Mutations of a minibinder against a Streptomyces peptidase inhibitor family I36 protein

The target was a peptidase inhibitor family I36 protein from Streptomyces, or possibly one domain of it.

Target sequence: MGSNEGCPTEKFGNDWYCFYQYDSYGGRRLQWNAAHTSKIYFSKYDFVNKTSSWVNGGGKTIYVYGRTRTGDDSSCTKHLWTESKHFKDDDNGYDNQADCFKTS

Starting binder sequence: MSYTIKVEYSFERDEKGEVYRRSTINFYNEDDDLVISIIIDAGDVDDDYDFLESLAKKFDLPPDFADEIIDFLNQ

A model of the two together, with the target as the first chain:
């Protein structure tokens, strides 16, 4: 498996939710293990507005949110996209907009 | 709420068999479970350095954190 397809799935029972800096699964990758039913803010990890592709390697649905108003990335209230388990997207038009995510 | 943060360095192979360097920043919760990983492969040095400096500030990591990782990635 290449590094761009390296979002861990089924490894040691872990379920990983992966967010990539560049389209086509390139650049830095942030990945979270297990479900997160409360919003996780990318600002904690200097990743606000930096996601351009993603892989849902986990067993839950991800919901990704961004800003309603320009310059207000702290609210994380506007739903941008939803990604079903085991699906991925190499570029869906929401480049550099994600502020937080949660899982089902 | 608090993490133990550990950096792992590795050599990986791309689909052509070419070796490249990878740093993995692993976040462990209080139960020693791996909950977050940040993966940085050798690439854009300036962008990676800026990111690592910001991360080190946010998590109060050692002052040479970014330098050590960049030194590995770009040897």
């Amino acid at each position: 498996m290449g590094s761009n397809e390296g979002c861990p799935t089924e490894k040691f029972g872990n379920d990983w939710y992966c967010f990539y800096q560049y389209d086509s699964y390139g650049g830095r990758r942030l990945q979270w293990n297990a479900a997160h039913t409360s919003k996780i803010y990318f600002s904690k990890y200097d990743f606000v507005n930096k996601t351009s592709s993603w892989v849902n390697g986990g067993g839950k649905t991800i919901y990704v949110y961004g800003r309603t108003r320009t310059g207000d990335d702290s609210s994380c209230t506007k739903h941008l996209w939803t990604e079903s388990k085991h699906f991925k997207d190499d570029d869906n038009g929401y480049d550099n907009q994600a502020d937080c995510f949660k899982t089902s | 709420m608090s993490y133990t943060i550990k950096v792992e360095y590795s050599f990986e192979r791309d689909e052509k068999g070419e070796v490249y360097r990878r740093s993995t920043i692993n976040f462990y919760n209080e139960d020693d479970d791996l909950v977050i990983s940040i993966i940085i492969d050798a690439g854009d040095v300036d962008d990676d350095y800026d990111f690592l400096e910001s991360l080190a500030k946010k998590f109060d990591l050692p002052p040479d954190f970014a330098d050590e990782i960049i030194d590995f990635l770009n040897q």

Every structure and every effect on binding described here was predicted by computation, and none was measured.

1. The binder's Ile36, in strand 3, was mutated to Ala. In the starting design, the first parent, the isoleucine lay against the target's Trp32 and Tyr45. The candidate underperformed the parent in silico and was dropped. Ala36 reached only Trp32. Elsewhere, binder Tyr3 met target Lys44 and Tyr45, binder Phe51 met target Phe47, and binder Ser54 no longer rested against target Asp46. A methyl group was probably too small to cover this aromatic surface.

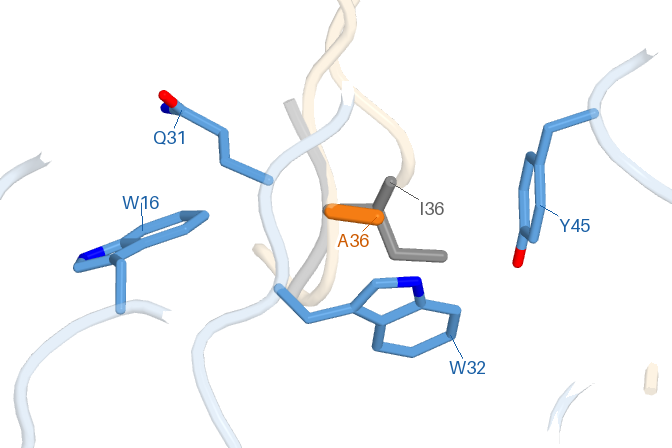
Ile36 to Ala, with the old side chain in gray, the new one in orange, and target Trp16, Gln31, Trp32 and Tyr45 in blue. Here and below, any dashes link polar atoms that lie close in one sampled model; the text follows the consensus of the predictions, so the two can differ.

2. Asp41 to Trp changed a residue of the binder's strand 3 that had no consistent contact with the target. Predicted binding was essentially unchanged, and the parent was retained. The tryptophan only grazed target Gly27, so its large ring seemed to find little surface against which to bury itself.

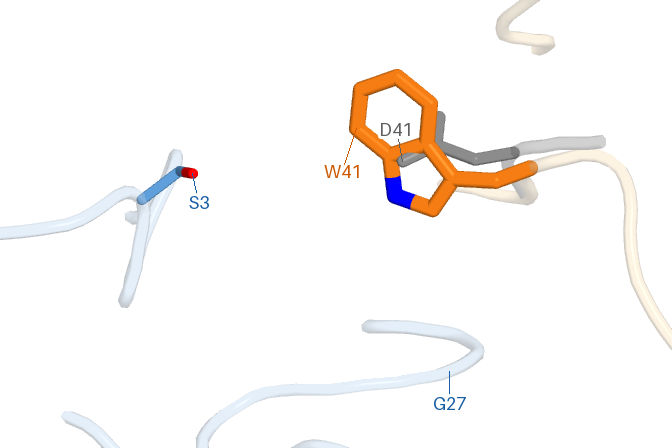
Asp41 to Trp, shown with target Ser3 and Gly27.

3. Binder Ile39, also in strand 3, was mutated to Thr. Its backbone had hydrogen-bonded to that of target Arg29, while its side chain lay along Arg29 and Gln31. This candidate came out far behind in the prediction. Thr39 preserved the backbone bond but lost the side-chain packing. Both residues are beta-branched and suit a strand, so the likely cost was the loss of isoleucine's larger nonpolar surface.

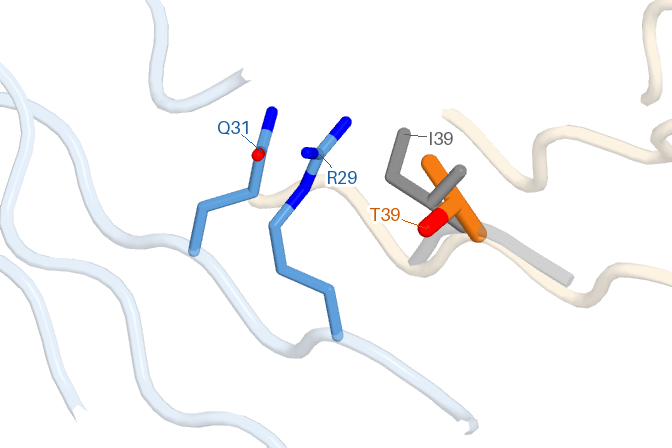
Ile39 to Thr, shown with target Arg29 and Gln31.

4. Arg22 to Leu replaced a positive charge in the binder's strand 2 that sat close to another, the target's Arg29. The candidate ranked worse than the parent. Leu22 made no lasting contact with the target, although binder Ile36 gained one with target Leu30. Removing a like charge might have been expected to help, and the contacts did not explain the result.

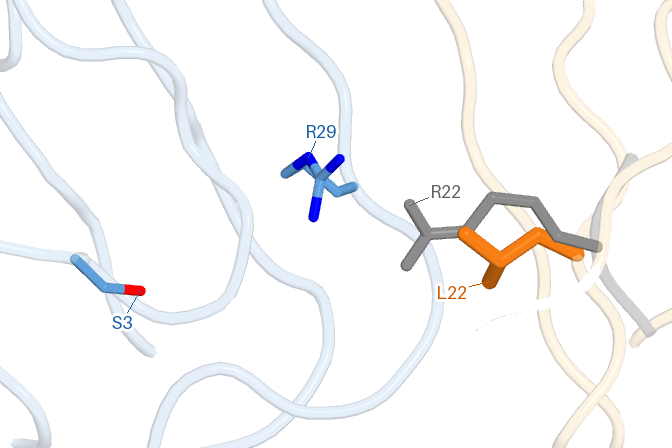
Arg22 to Leu, with Ser3 and Arg29 of the target.

5. In the binder's helix 1, Asp47 was mutated to Tyr. The aspartate had formed a hydrogen bond with target Gln21 and a salt bridge with target Arg28. Predicted binding was greatly reduced. The candidate could not be placed reliably on the target, so its contacts were unknown. A neutral ring could not have maintained the salt bridge, and its bulk may also have crowded this polar site.

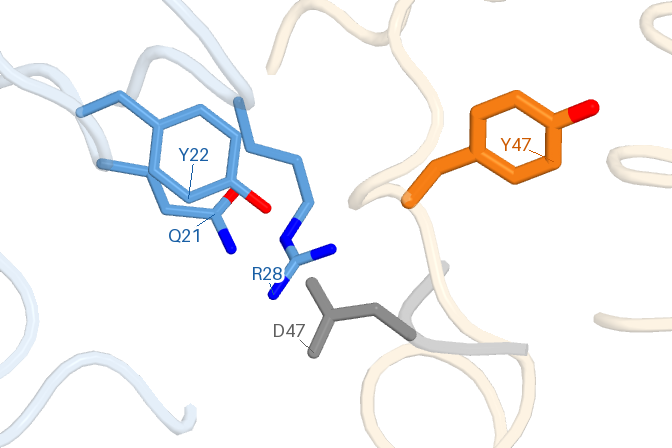
Asp47 to Tyr, overlaid on the parent's pose, with target Gln21, Tyr22 and Arg28.

6. Ile39 to Pro altered the binder strand residue that paired with the backbone of target Arg29 and leaned on Arg29 and Gln31. The candidate ranked far worse, and no dependable binding arrangement emerged. Proline lacks an amide hydrogen and fits poorly in a regular strand. It probably disrupted the pairing between the chains, besides giving up packing as threonine had.

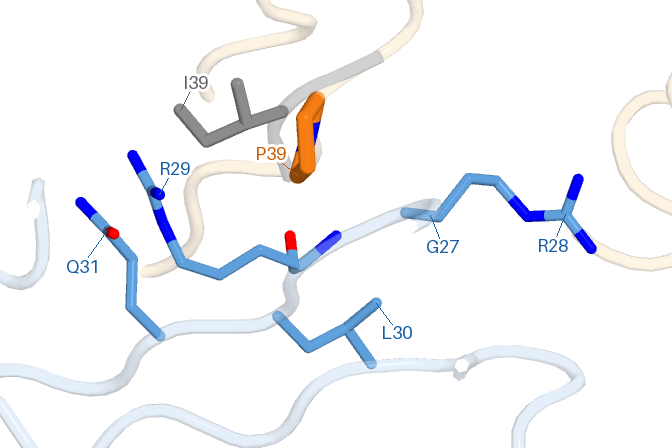
Ile39 to Pro, overlaid on the parent's pose, with target Gly27, Arg28, Arg29, Leu30 and Gln31.

7. The binder's Phe51, which rested against target Arg28 and Asp46 from helix 1, was mutated to Leu. The prediction put this candidate behind the parent. Leu51 touched the same partners, but binder Asp47 lost its hydrogen bond to target Gln21, and binder Lys58 lost contact with target Asp46. The broad, flat ring may have seated the helix in a way that the smaller leucine could not.

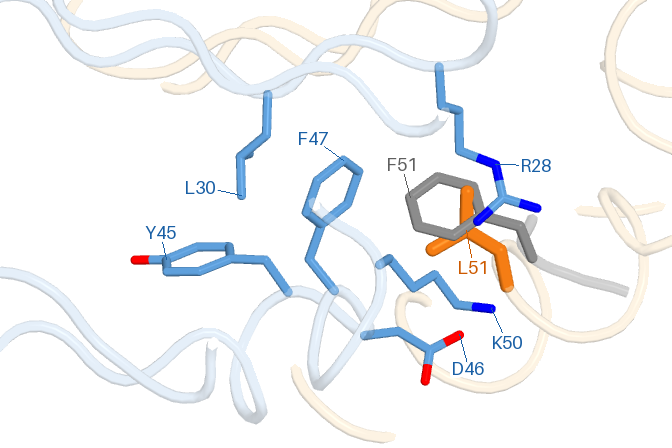
Phe51 to Leu, shown with target Arg28, Leu30, Tyr45, Asp46, Phe47 and Lys50.

8. Farther along the binder's helix 1, Phe59 was mutated to Gly. Its ring had covered the target's Lys44 and Tyr45. In silico, the candidate underperformed by a wide margin, and its position on the target was uncertain. Glycine offered no side chain to replace that packing, and its flexibility may also have weakened the helix.

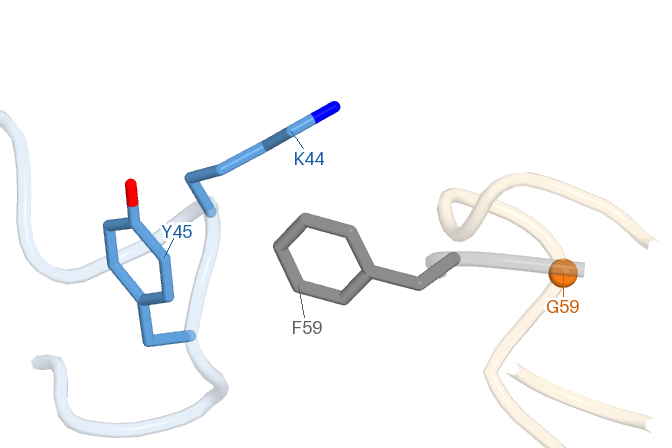
Phe59 to Gly, overlaid on the parent's pose, with target Lys44 and Tyr45.

9. Ile40 to Tyr changed a residue of the binder's strand 3 that lay against target Arg28. The mutation sharply reduced predicted binding. No trustworthy model of the complex resulted. One possible reason was that the longer, hydroxyl-tipped ring did not fit beside Arg28, around which the binder's Asp47, Asp48 and Phe51 were already gathered.

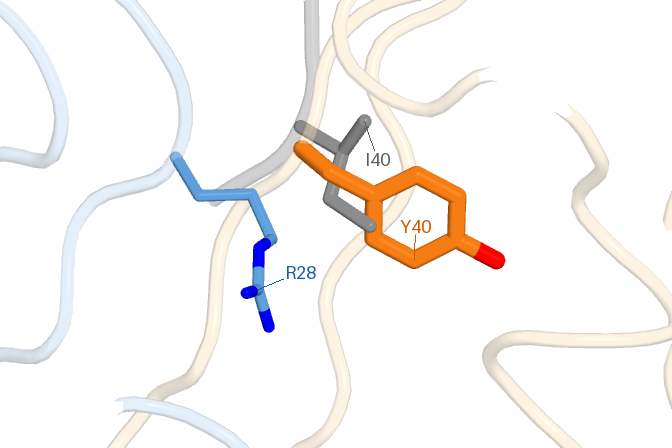
Ile40 to Tyr, with Arg28 of the target.

10. Binder Leu55, in helix 1 and in contact with target Tyr45, was mutated to Tyr. The candidate ranked worse. Tyr55 hydrogen-bonded to the backbone of target Tyr45 and pressed against Tyr45 and Asp46, while binder Asp44 and Val45 reached target Gly27 and Arg28, respectively. However, binder Asp47 lost its bond to target Gln21, and binder Ser54 and Phe59 lost their respective packing against target Asp46 and Lys44. The larger ring apparently shifted the helix, costing more than the new contacts returned.

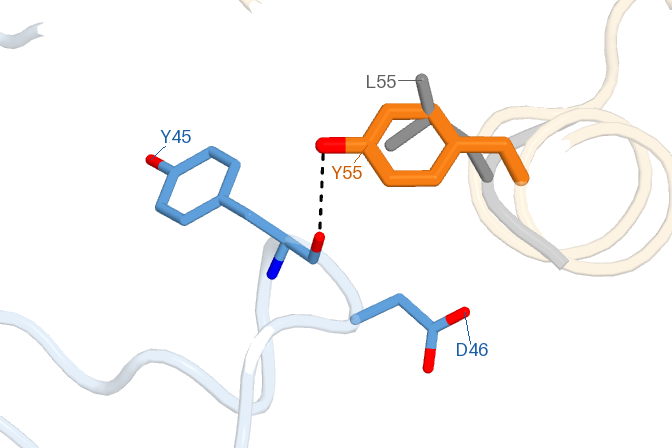
Leu55 to Tyr, shown with target Tyr45 and Asp46.

11. Phe51 to Gln put a polar side chain at the binder helix position that had contacted target Arg28 and Asp46. This candidate came out far behind the parent in the prediction, with no well-defined placement on the target. Glutamine cost more than leucine had, suggesting that the position needed nonpolar bulk and was best served, among those tried, by the aromatic ring.

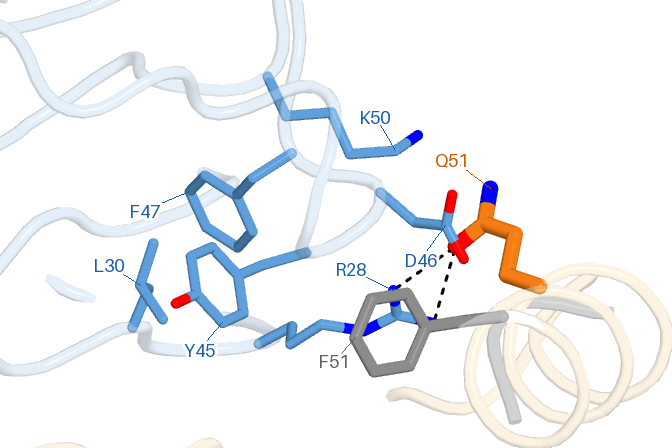
Phe51 to Gln, shown with target Arg28, Leu30, Tyr45, Asp46, Phe47 and Lys50.

12. The binder's Asp47, the helix residue hydrogen-bonded to target Gln21 and salt-bridged to target Arg28, was mutated to Gln. Predicted binding was reduced, and the starting design remained the parent. Gln47 hydrogen-bonded to the target's Gln21 and Tyr22, but the salt bridge was gone. Together with the tyrosine result, this suggested that the negative charge mattered and that neutral hydrogen bonding replaced it only in part.

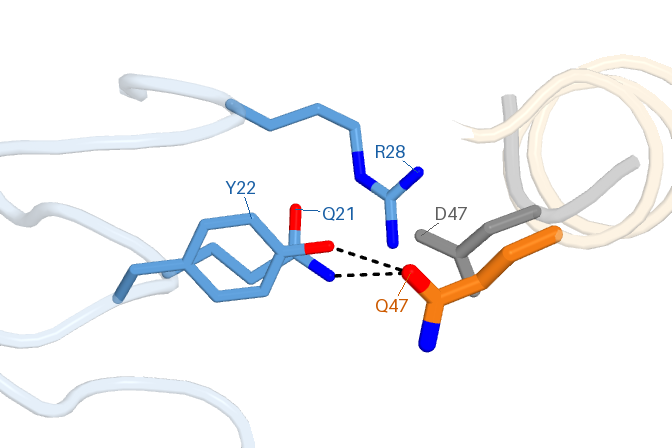
Asp47 to Gln, with Gln21, Tyr22 and Arg28 of the target.

13. Val35 to Glu changed a residue of the binder's strand 3 whose contact was a backbone hydrogen bond with the backbone of target Asn33. The candidate outperformed the parent in silico and became the new parent. Glu35 held that bond and also lay against target His36. Its longer side chain probably reached a surface that valine could not. An acid can also suit a neighboring histidine, though no salt bridge was seen.

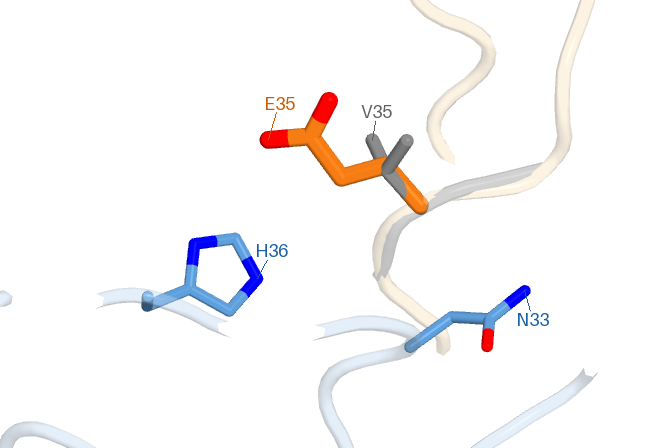
Val35 to Glu, shown with target Asn33 and His36.

14. In the parent carrying Glu35, the binder's Glu15 was mutated to Asp. This loop residue had no persistent contact with the target. The candidate ranked about the same and was not carried forward. Asp15 likewise found no stable partner, so shortening the side chain while keeping its charge presumably left the interface undisturbed.

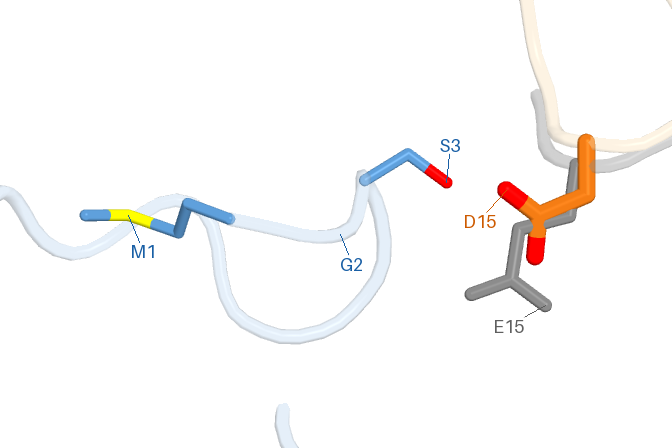
Glu15 to Asp, shown with target Met1, Gly2 and Ser3.

15. Binder Ser37, in the middle of strand 3, was mutated to Tyr. The serine had sat against target Gln31, and their backbones were hydrogen-bonded. The candidate underperformed heavily in silico, and its binding mode could not be established. A bulky ring at this close approach may have held the paired strands apart.

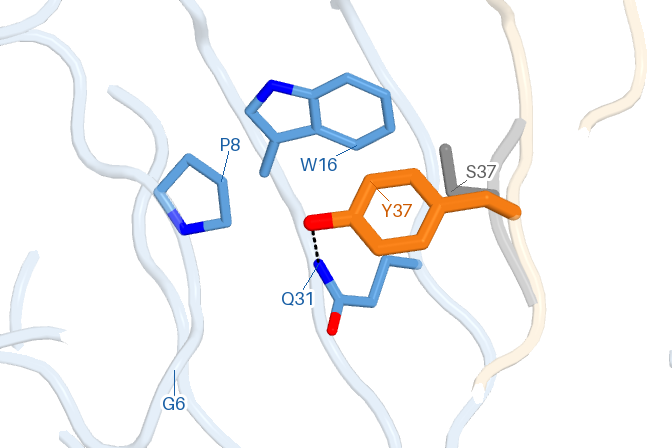
Ser37 to Tyr, with Gly6, Pro8, Trp16 and Gln31 of the target.

16. Met1 to Gln changed the binder's N-terminal loop residue, which made no regular contact with the target. The candidate came out ahead of the parent in the prediction, and the mutation was kept alongside Glu35. Gln1 did not engage the target either, so the contacts offered no explanation for the gain.

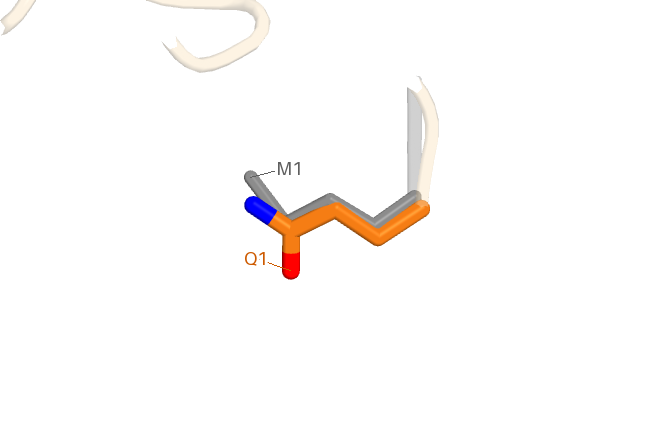
Met1 to Gln, with no target residue near enough to be drawn.

The best design overall carried Val35 to Glu and Met1 to Gln. It ranked far better than the starting design, and its interface was predicted with confidence.

Final binder sequence: QSYTIKVEYSFERDEKGEVYRRSTINFYNEDDDLEISIIIDAGDVDDDYDFLESLAKKFDLPPDFADEIIDFLNQ

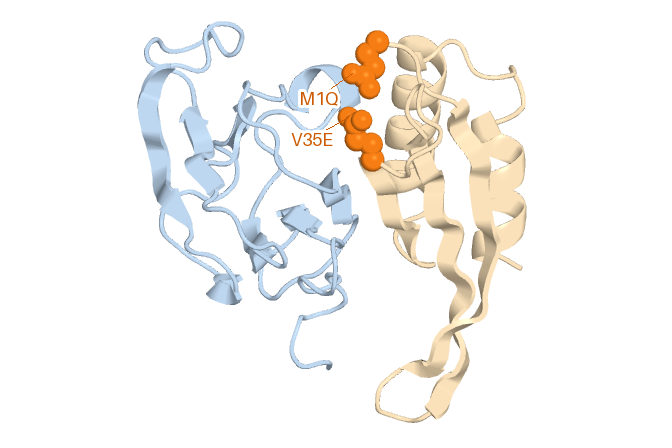
The whole final complex, with the target in pale blue, the binder in pale orange, and the side chains that differ from the start as orange spheres.

The predictions favored a binder strand paired with the target's backbone, joining binder positions 35, 37 and 39 to target Asn33, Gln31 and Arg29, respectively. Along that strand they preferred glutamate at 35, reaching target His36, and a small serine over tyrosine at 37. Isoleucine was preferred at 36 against target Trp32 and Tyr45, at 39 against target Arg29 and Gln31, and at 40 against target Arg28. Binder Leu34 and Ile38 added nonpolar contacts with target Trp16 and Leu30, but were not varied.

On the binder's helix, the predictions favored an acid at 47, which joined the untested Asp48 in pairing with target Arg28. They also favored phenylalanine at 51 against target Arg28 and Asp46, and at 59 against target Lys44 and Tyr45. Leucine was preferred to tyrosine at 55, although its own target contact was not evident in the final model.

The changes to avoid, by these predictions, were proline in the pairing strand, smaller or more polar replacements for the hydrophobic contact residues, loss of the charge at 47, and tyrosine at 37, 40, 47 or 55. Arg22 and Gln1 were also favored in the binder, for reasons the contacts did not reveal. New contacts appeared useful when they left the existing backbone pairing, salt bridges and packing in place.